# Mutational analysis of a minibinder against a Methanothrix tetratricopeptide repeat protein

The starting design was a helical minibinder of 94 residues, which lay with helices 1 and 3 against its target, a tetratricopeptide repeat protein from Methanothrix.

Target: MMPRPGGERALAYSGLKDHDEALKASDKAVEIDPGYGQAWLDRGILLQEMGRAEEALFALDRALSIQPDNLDALSTKAEALTVLGRYQEAEAAFYQAMDMDSERYETGDSEVDWLL

Starting binder: MSENETEEEKKERIERLEELAERLLKKLRKRLKEAREELAEGGDPEIDVAEELLDELKDIKDEFMDYKGSGEDQDIAEMYEILAKLFKVRRKIN

In silico complex, binder last:
Amino acid sequence: MMPRPGGERALAYSGLKDHDEALKASDKAVEIDPGYGQAWLDRGILLQEMGRAEEALFALDRALSIQPDNLDALSTKAEALTVLGRYQEAEAAFYQAMDMDSERYETGDSEVDWLL
Amino acid sequence: MSENETEEEKKERIERLEELAERLLKKLRKRLKEAREELAEGGDPEIDVAEELLDELKDIKDEFMDYKGSGEDQDIAEMYEILAKLFKVRRKIN
């Protein structure tokens, strides 16, 4: 099986009992190309599904260091922060993820946040 | 920082998060219904995925309605969890 970032059947959709095999594939993907942000994102998503939120956060921060505007990395980071009880950080990440969506949400008060 | 927050500021923050969840719910439901219709026209087997995501979205909506109905028992952690679930559905669509 050729290592590919985020492309394997088990890696992208590993909410199943084969988390260990998916993690091995993820280890290989980031080893082969540590500058490929998608590999770090896929790893972060996997670790979050496994309930390993702190490790997920590390991988997601690596993905964001490579591509700071990655919506999936931001929203998954917010999810991890929520599990860790770091709610203000999670809120900031959720708003950033919303800003990265292709269209902004029209709430009538797009500048409203916790203000601030 | 949260310790600087007045009760009124906390209420406003909760209302903003609720508005975000409502808009995301509506947007995702619309996108999934449109995807389901397109997949049905082609007989595409991925229509089952769209149906599963619509079911998941309905469960999230029910959780959101329960949260809003809790009144003083509202736990803001649940609001963040609801948002996380909504963005997870969005990720699966894309």
């Amino acid at each position: 099986m050729m290592p590919r970032p985020g492309g394997e059947r088990a890696l992208a959709y590993s909410g199943l009992k084969d988390h260990d095999e998916a993690l091995k594939a993820s280890d290989k993907a980031v080893e082969i190309d540590p500058g490929y942000g998608q590999a770090w994102l896929d790893r972060g998503i996997l670790l979050q599904e496994m309930g390993r939120a702190e490790e997920a956060l590390f991988a997601l921060d690596r993905a964001l260091s490579i591509q700071p505007d990655n919506l999936d990395a931001l929203s998954t980071k917010a999810e991890a922060l929520t599990v860790l009880g770091r709610y203000q950080e999670a809120e900031a990440a959720f708003y950033q993820a919303m800003d990265m969506d292709s269209e902004r949400y029209e709430t009538g008060d797009s500048e409203v946040d916790w203000l601030l | 920082m949260s310790e600087n927050e007045t009760e009124e500021e906390k209420k406003e923050r909760i209302e903003r998060l609720e508005e975000l969840a409502e808009r995301l719910l509506k947007k995702l439901r619309k996108r999934l219904k449109e995807a389901r219709e397109e997949l049905a026209e082609g007989g595409d087997p991925e229509i089952d995925v769209a149906e599963e995501l619509l079911d998941e979205l309905k469960d999230i909506k029910d959780e959101f309605m329960d949260y809003k109905g809790s009144g003083e028992d509202q736990d803001i952690a649940e609001m963040y969890e609801i948002l996380a679930k909504l963005f997870k559905v969005r990720r699966k669509i894309n």

On binder helix 3, Y80, L83 and F87 gathered around target F94, while R90 formed salt bridges with target D72 and D101. On helix 1, L17 and L20 met target Y95 and M98, respectively, flanked by salt bridges from R13 to target E91 and from K27 to target D101.

All structures and binding effects were computed, so they are plausible estimates rather than measurements. Each mutant was made from the template, the best binder up to that point.

## Mutant 1

S to E at position 2, with N to P at position 94, was predicted to stabilize the complex, and both mutations were kept. Binder S2 had grazed target Q88, whereas neither new loop residue held a lasting contact. The binder shifted, but the contacts did not explain the gain.

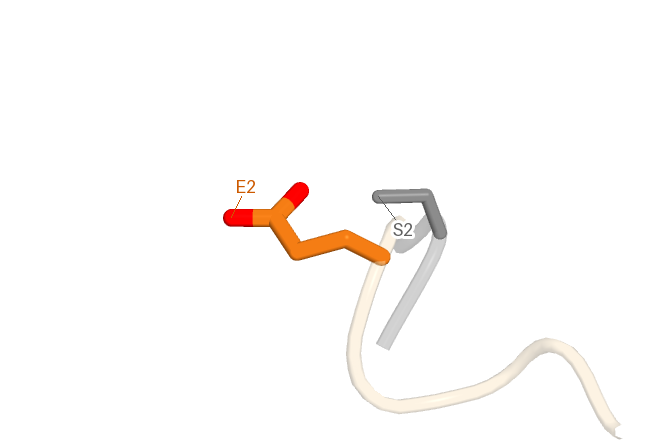
S to E at position 2, with the old binder overlaid on the new pose (old side chain gray, new orange); target residues, blue in close-ups, are too distant to appear. In every panel, a dashed line is a polar contact in that particular model; the text follows the consensus of the predictions, so the two can differ.

## Mutant 2

R to E at position 23 gave a predicted gain and entered the template. This helix 1 residue traded a salt bridge with target E106 for contact with target M98, while binder R29 and M65 reached target E111 and L115, respectively. The broader interface may have outweighed the lost charge pair.

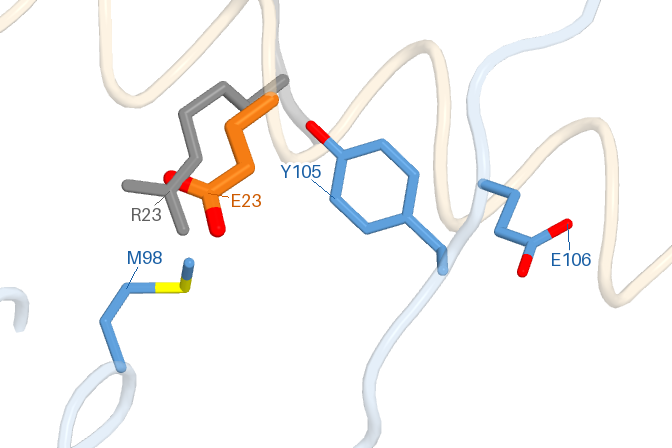
R to E at position 23, with target M98, Y105 and E106.

## Mutant 3

Combining Y to A at position 80 with L to Q at position 83 caused a large predicted loss. Binder Y80 had rested against target Y87, E91 and F94 and hydrogen-bonded to E91; A80 reached only Y87, and the binder moved. Binder Q83 still met target F94, but with a polar side chain. Either change could have weakened the hydrophobic center of the interface, and neither was kept.

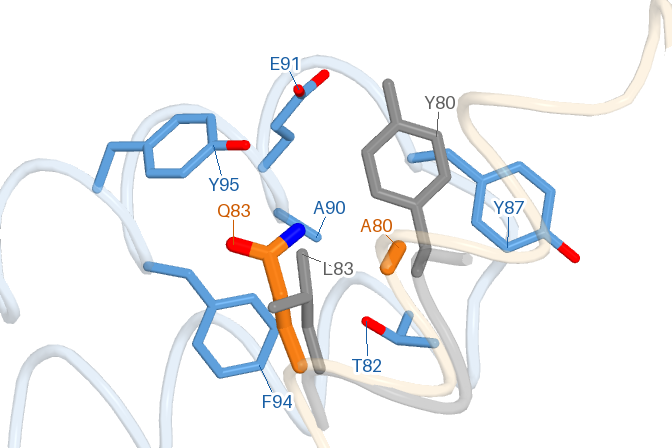
Y to A at position 80 and L to Q at position 83, with target Y87, E91 and F94.

## Mutant 4

With R to N at position 13 and F to M at position 87, the design was predicted to bind much more weakly and was discarded. Binder N13 lacked the arginine's salt bridge to target E91. Binder M87 retained target S75 and F94 but lost A97 and M98, suggesting that a flexible chain filled this pocket less well than a ring. The two effects could not be separated.

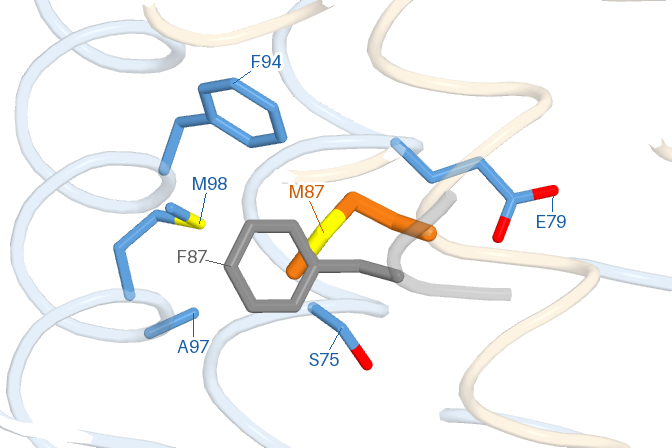
F to M at position 87, among target S75, F94, A97 and M98.

## Mutant 5

L to P at position 83, paired with R to I at position 90, was predicted to destabilize the complex severely. Binder I90 lost the salt bridges to target D72 and D101, and the pose changed. Binder P83 still touched target F94, but proline lacks a backbone amide hydrogen and may have strained helix 3. The template was unchanged.

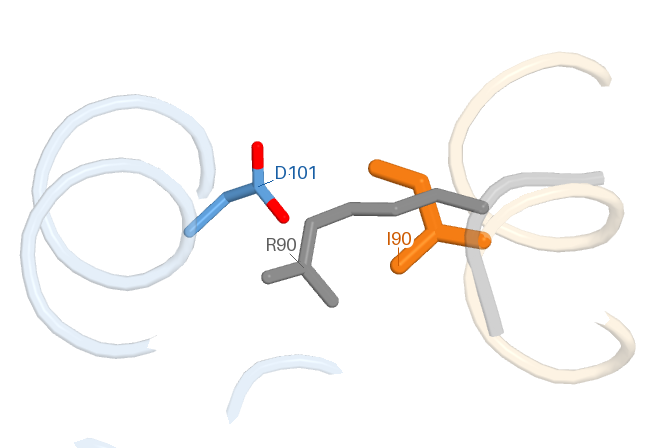
R to I at position 90 near target D101, with the old binder overlaid on the new pose.

## Mutant 6

L to T at position 83 and R to V at position 90 together underperformed in silico by a wide margin and were dropped. The binder shifted, with T83 still against target F94 and V90 against target L71, but the salt bridges to target D72 and D101 were gone. Lost charge was one plausible cause; another was that both new residues are β-branched and suit helices poorly.

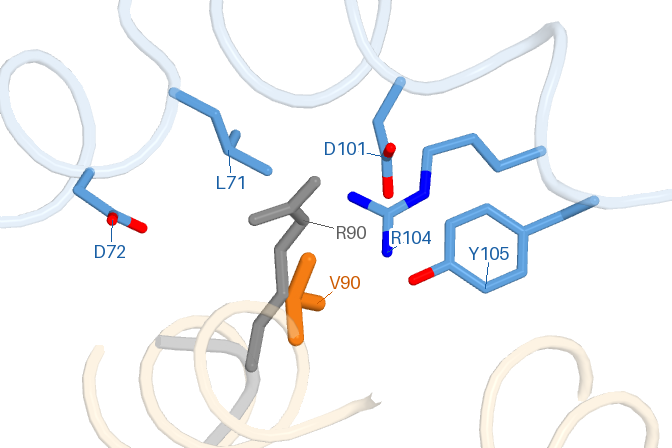
R to V at position 90, with target L71, D72 and D101.

## Mutant 7

A to G at position 77 left predicted binding about the same and was not adopted. Removing this methyl group from helix 3 reduced the contact with target Y87 to a faint touch, while binder Y80 gained target T82. The alanine contact apparently contributed little or was easily offset.

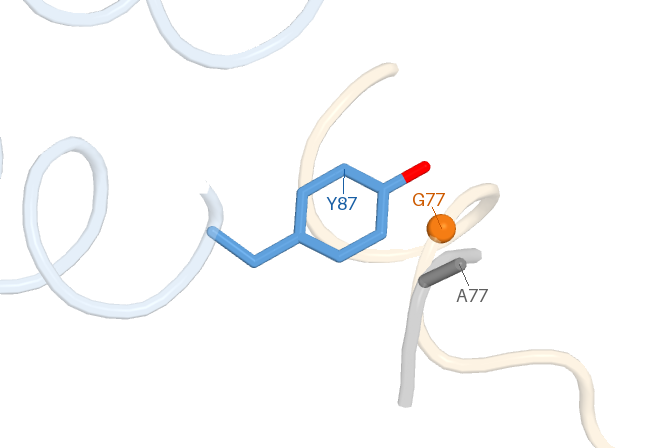
A to G at position 77, beside target Y87.

## Mutant 8

A predicted loss followed K to Q at position 88 with R to N at position 90, so the template stood. Binder Q88 hydrogen-bonded to target E79, as K88 had through its backbone. The short, neutral N90 only brushed target L71 and D101, and binder R91 lost its salt bridge to target E49. Poorer pairing with this acidic surface was a likely cause, although neither mutation was tested alone.

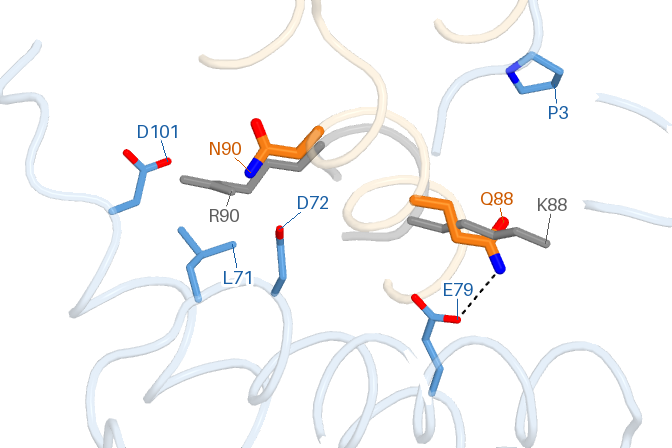
K to Q at position 88 and R to N at position 90, with target L71, D72, E79 and D101.

## Mutant 9

K to E at position 27, together with K to E at position 85, was predicted to weaken binding greatly, and the pair was rejected. Binder K27 had paired with target D101, hydrogen-bonded to the backbone of D101 and E103, and leaned on Y105. In the shifted pose, binder E27 engaged none of these, perhaps because target D101 repelled it. Position 85 had no stable contact in either form, though its charge reversal could also have disfavored this acidic target.

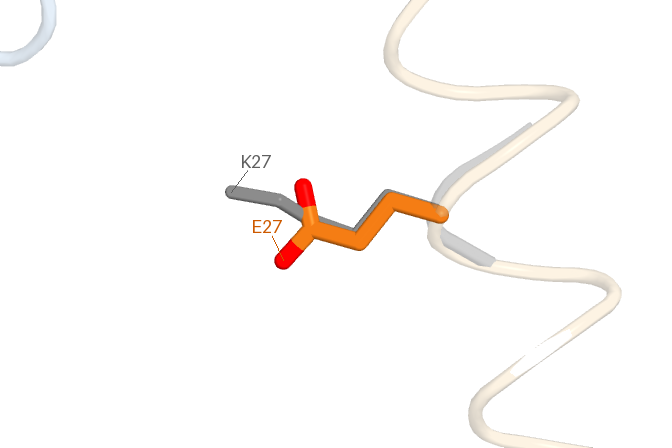
K to E at position 27, with the old binder overlaid on the new pose and no target residue near enough to draw.

## Mutant 10

R to Y at position 91 produced a large predicted loss and was not retained. Binder R91, near the end of helix 3, had lain against target I45 and formed salt bridges with E49 and E79. The mutant could not be placed reliably, so its contacts were unknown. A rigid, neutral ring presumably suited this acidic site poorly.

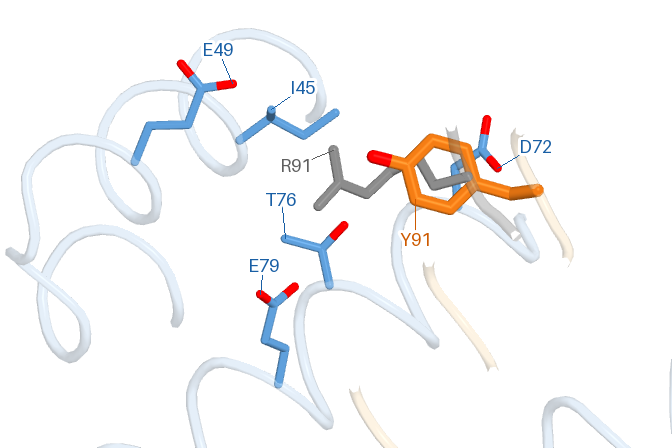
R to Y at position 91, with target I45, E49, D72 and E79.

## Mutant 11

The mutant carrying L to Y at position 17 and K to Q at position 61 fell far behind the template in silico and was set aside. Binder Y17 added a hydrogen bond to target E91, but Q61 on helix 2 lost the lysine's hold on target W114 and L115. As the binder moved, its L25 and K26 also left that region. Release of the target's C-terminal helix may explain the loss, whichever mutation caused it.

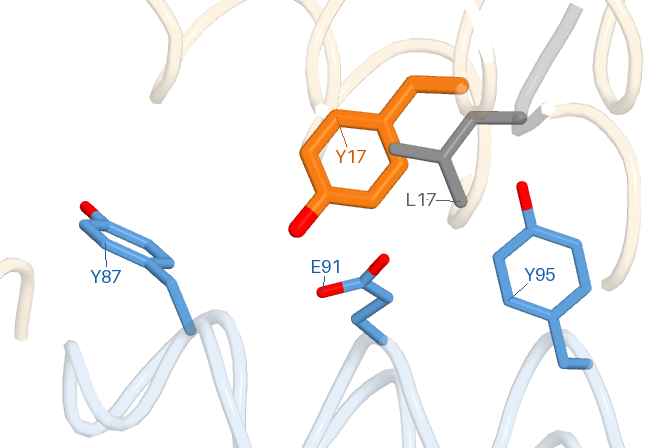
L to Y at position 17, with target Y87, E91 and Y95.

## Mutant 12

K to R at position 26 was essentially neutral in silico, and the template kept lysine. On helix 1, R26 preserved contact with target L115 and exchanged target T107 for E111 and V112. Either long, positive side chain seemed to serve.

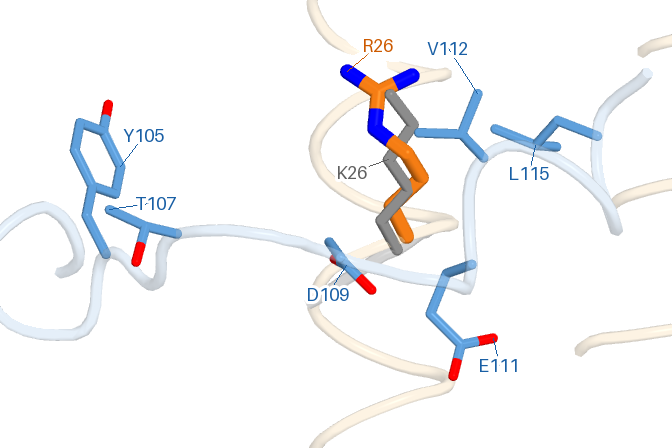
K to R at position 26, with target T107, E111, V112 and L115.

## Mutant 13

After K to L at position 27, the design was predicted to bind more tightly and became the template. Leucine gave up the polar bonds to target D101 and E103 and settled against target R104, which also gained a salt bridge with binder E23. Position 27 therefore did not require a positive charge. Nonpolar contact beside the new charge pair probably suited this target loop better.

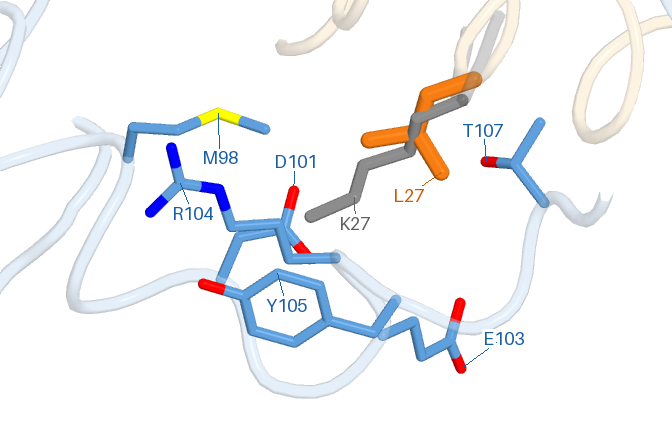
K to L at position 27, with target D101, E103, R104 and Y105.

## Mutant 14

I to V at position 76 was predicted to destabilize the complex and was not kept. Neither side chain touched the target consistently from this site on helix 3, although binder L27 lost contact with target R104. Direct contacts did not explain the result; altered packing within the binder was one possibility.

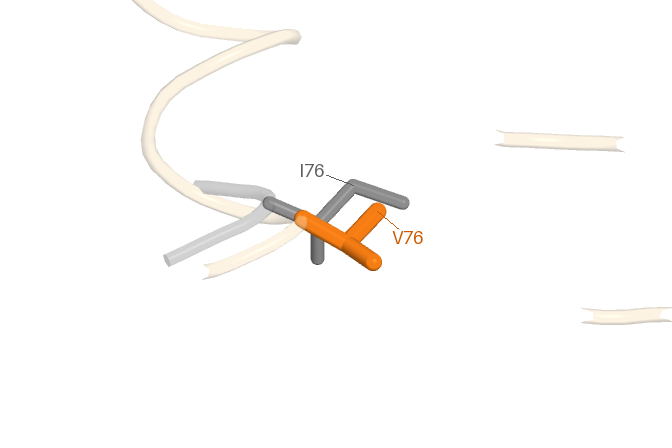
I to V at position 76, with no target residue close enough to show.

## Mutant 15

E to D at position 2 made no appreciable difference to predicted binding, so glutamate remained. Binder E2 had no persistent partner and D2 only skimmed target Q88, consistent with a peripheral role for this loop residue.

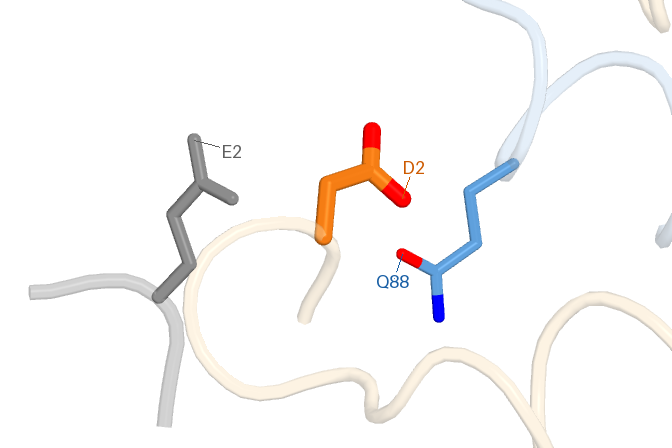
E to D at position 2 near target Q88, with the old binder overlaid on the new pose.

## Mutant 16

Y to L at position 80, with K to R at position 88, outperformed the template in silico, and both were carried forward. Binder L80 gave up the hydrogen bond to target E91, stayed against Y87 and E91, and added T82 and F94. Binder R88 formed a salt bridge with target E79, which K88 had scarcely reached, while binder R91 lost its own bridge to that residue. Closer hydrophobic fit, the new charge pair or both could have supplied the gain.

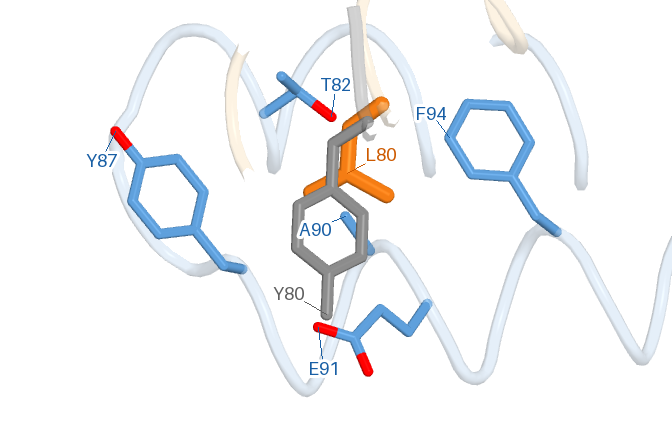
Y to L at position 80, among target T82, Y87, E91 and F94.

## Mutant 17

With L to Y at position 17 and K to Y at position 30, the design was predicted to bind more weakly and was rejected. On helix 1, Y30 kept target T107 and added G108, while Y17 hydrogen-bonded to target E91 but lost Y95. Binder L20 and L80 lost target F94 and E91, respectively. The bulkier residue at position 17 may have disturbed its neighbors, though it was never tested alone.

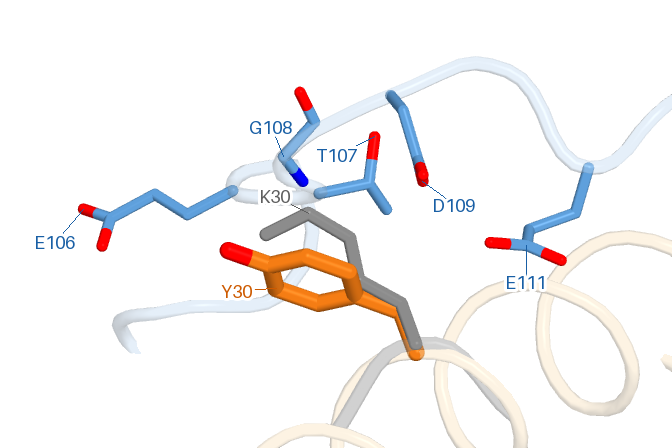
K to Y at position 30, with target T107, G108 and E111.

## Final design and target preferences

Mutant 16 was the best design overall, with a confidently modelled interface and a large predicted gain over the start. It differed from the starting binder at E2, E23, L27, L80, R88 and P94.

Final binder: MEENETEEEKKERIERLEELAEELLKLLRKRLKEAREELAEGGDPEIDVAEELLDELKDIKDEFMDYKGSGEDQDIAEMLEILAKLFRVRRKIP

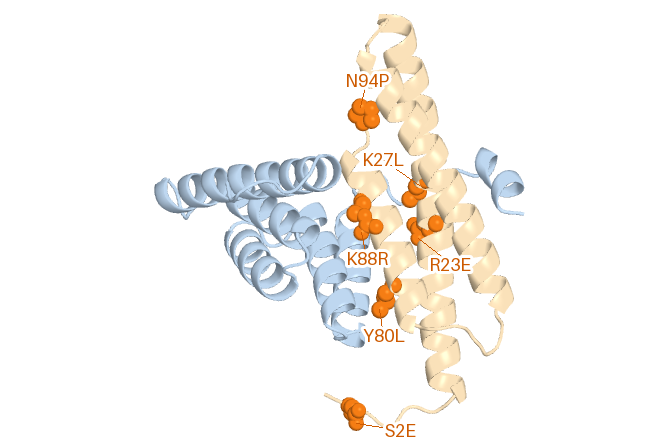
The final complex, with the target pale blue, the binder pale orange and side chains that differ from the start as orange spheres.

The predictions favored a hydrophobic center over target Y87, F94, Y95 and M98, built from binder leucines at positions 17, 20, 24, 80 and 83 and an aromatic ring at 87. Position 80 appeared to need nonpolar bulk more than a hydrogen bond. Around this center, they favored binder arginines at 13, 88, 90 and 91, facing target E91, E79, D101 and D72, respectively. Target R104 was best served by binder E23 and L27. The long side chains of binder L25, K26, R29, K61 and M65 extended the interface over target E111, W114 and L115.

The predictions disfavored tyrosine at binder position 91 and valine at 76. On the less direct evidence of paired mutations, they also argued against neutral replacements at 13, 61 and 90, a negative charge at 27, tyrosine at 17, alanine at 80, methionine at 87, and polar residues or proline at 83.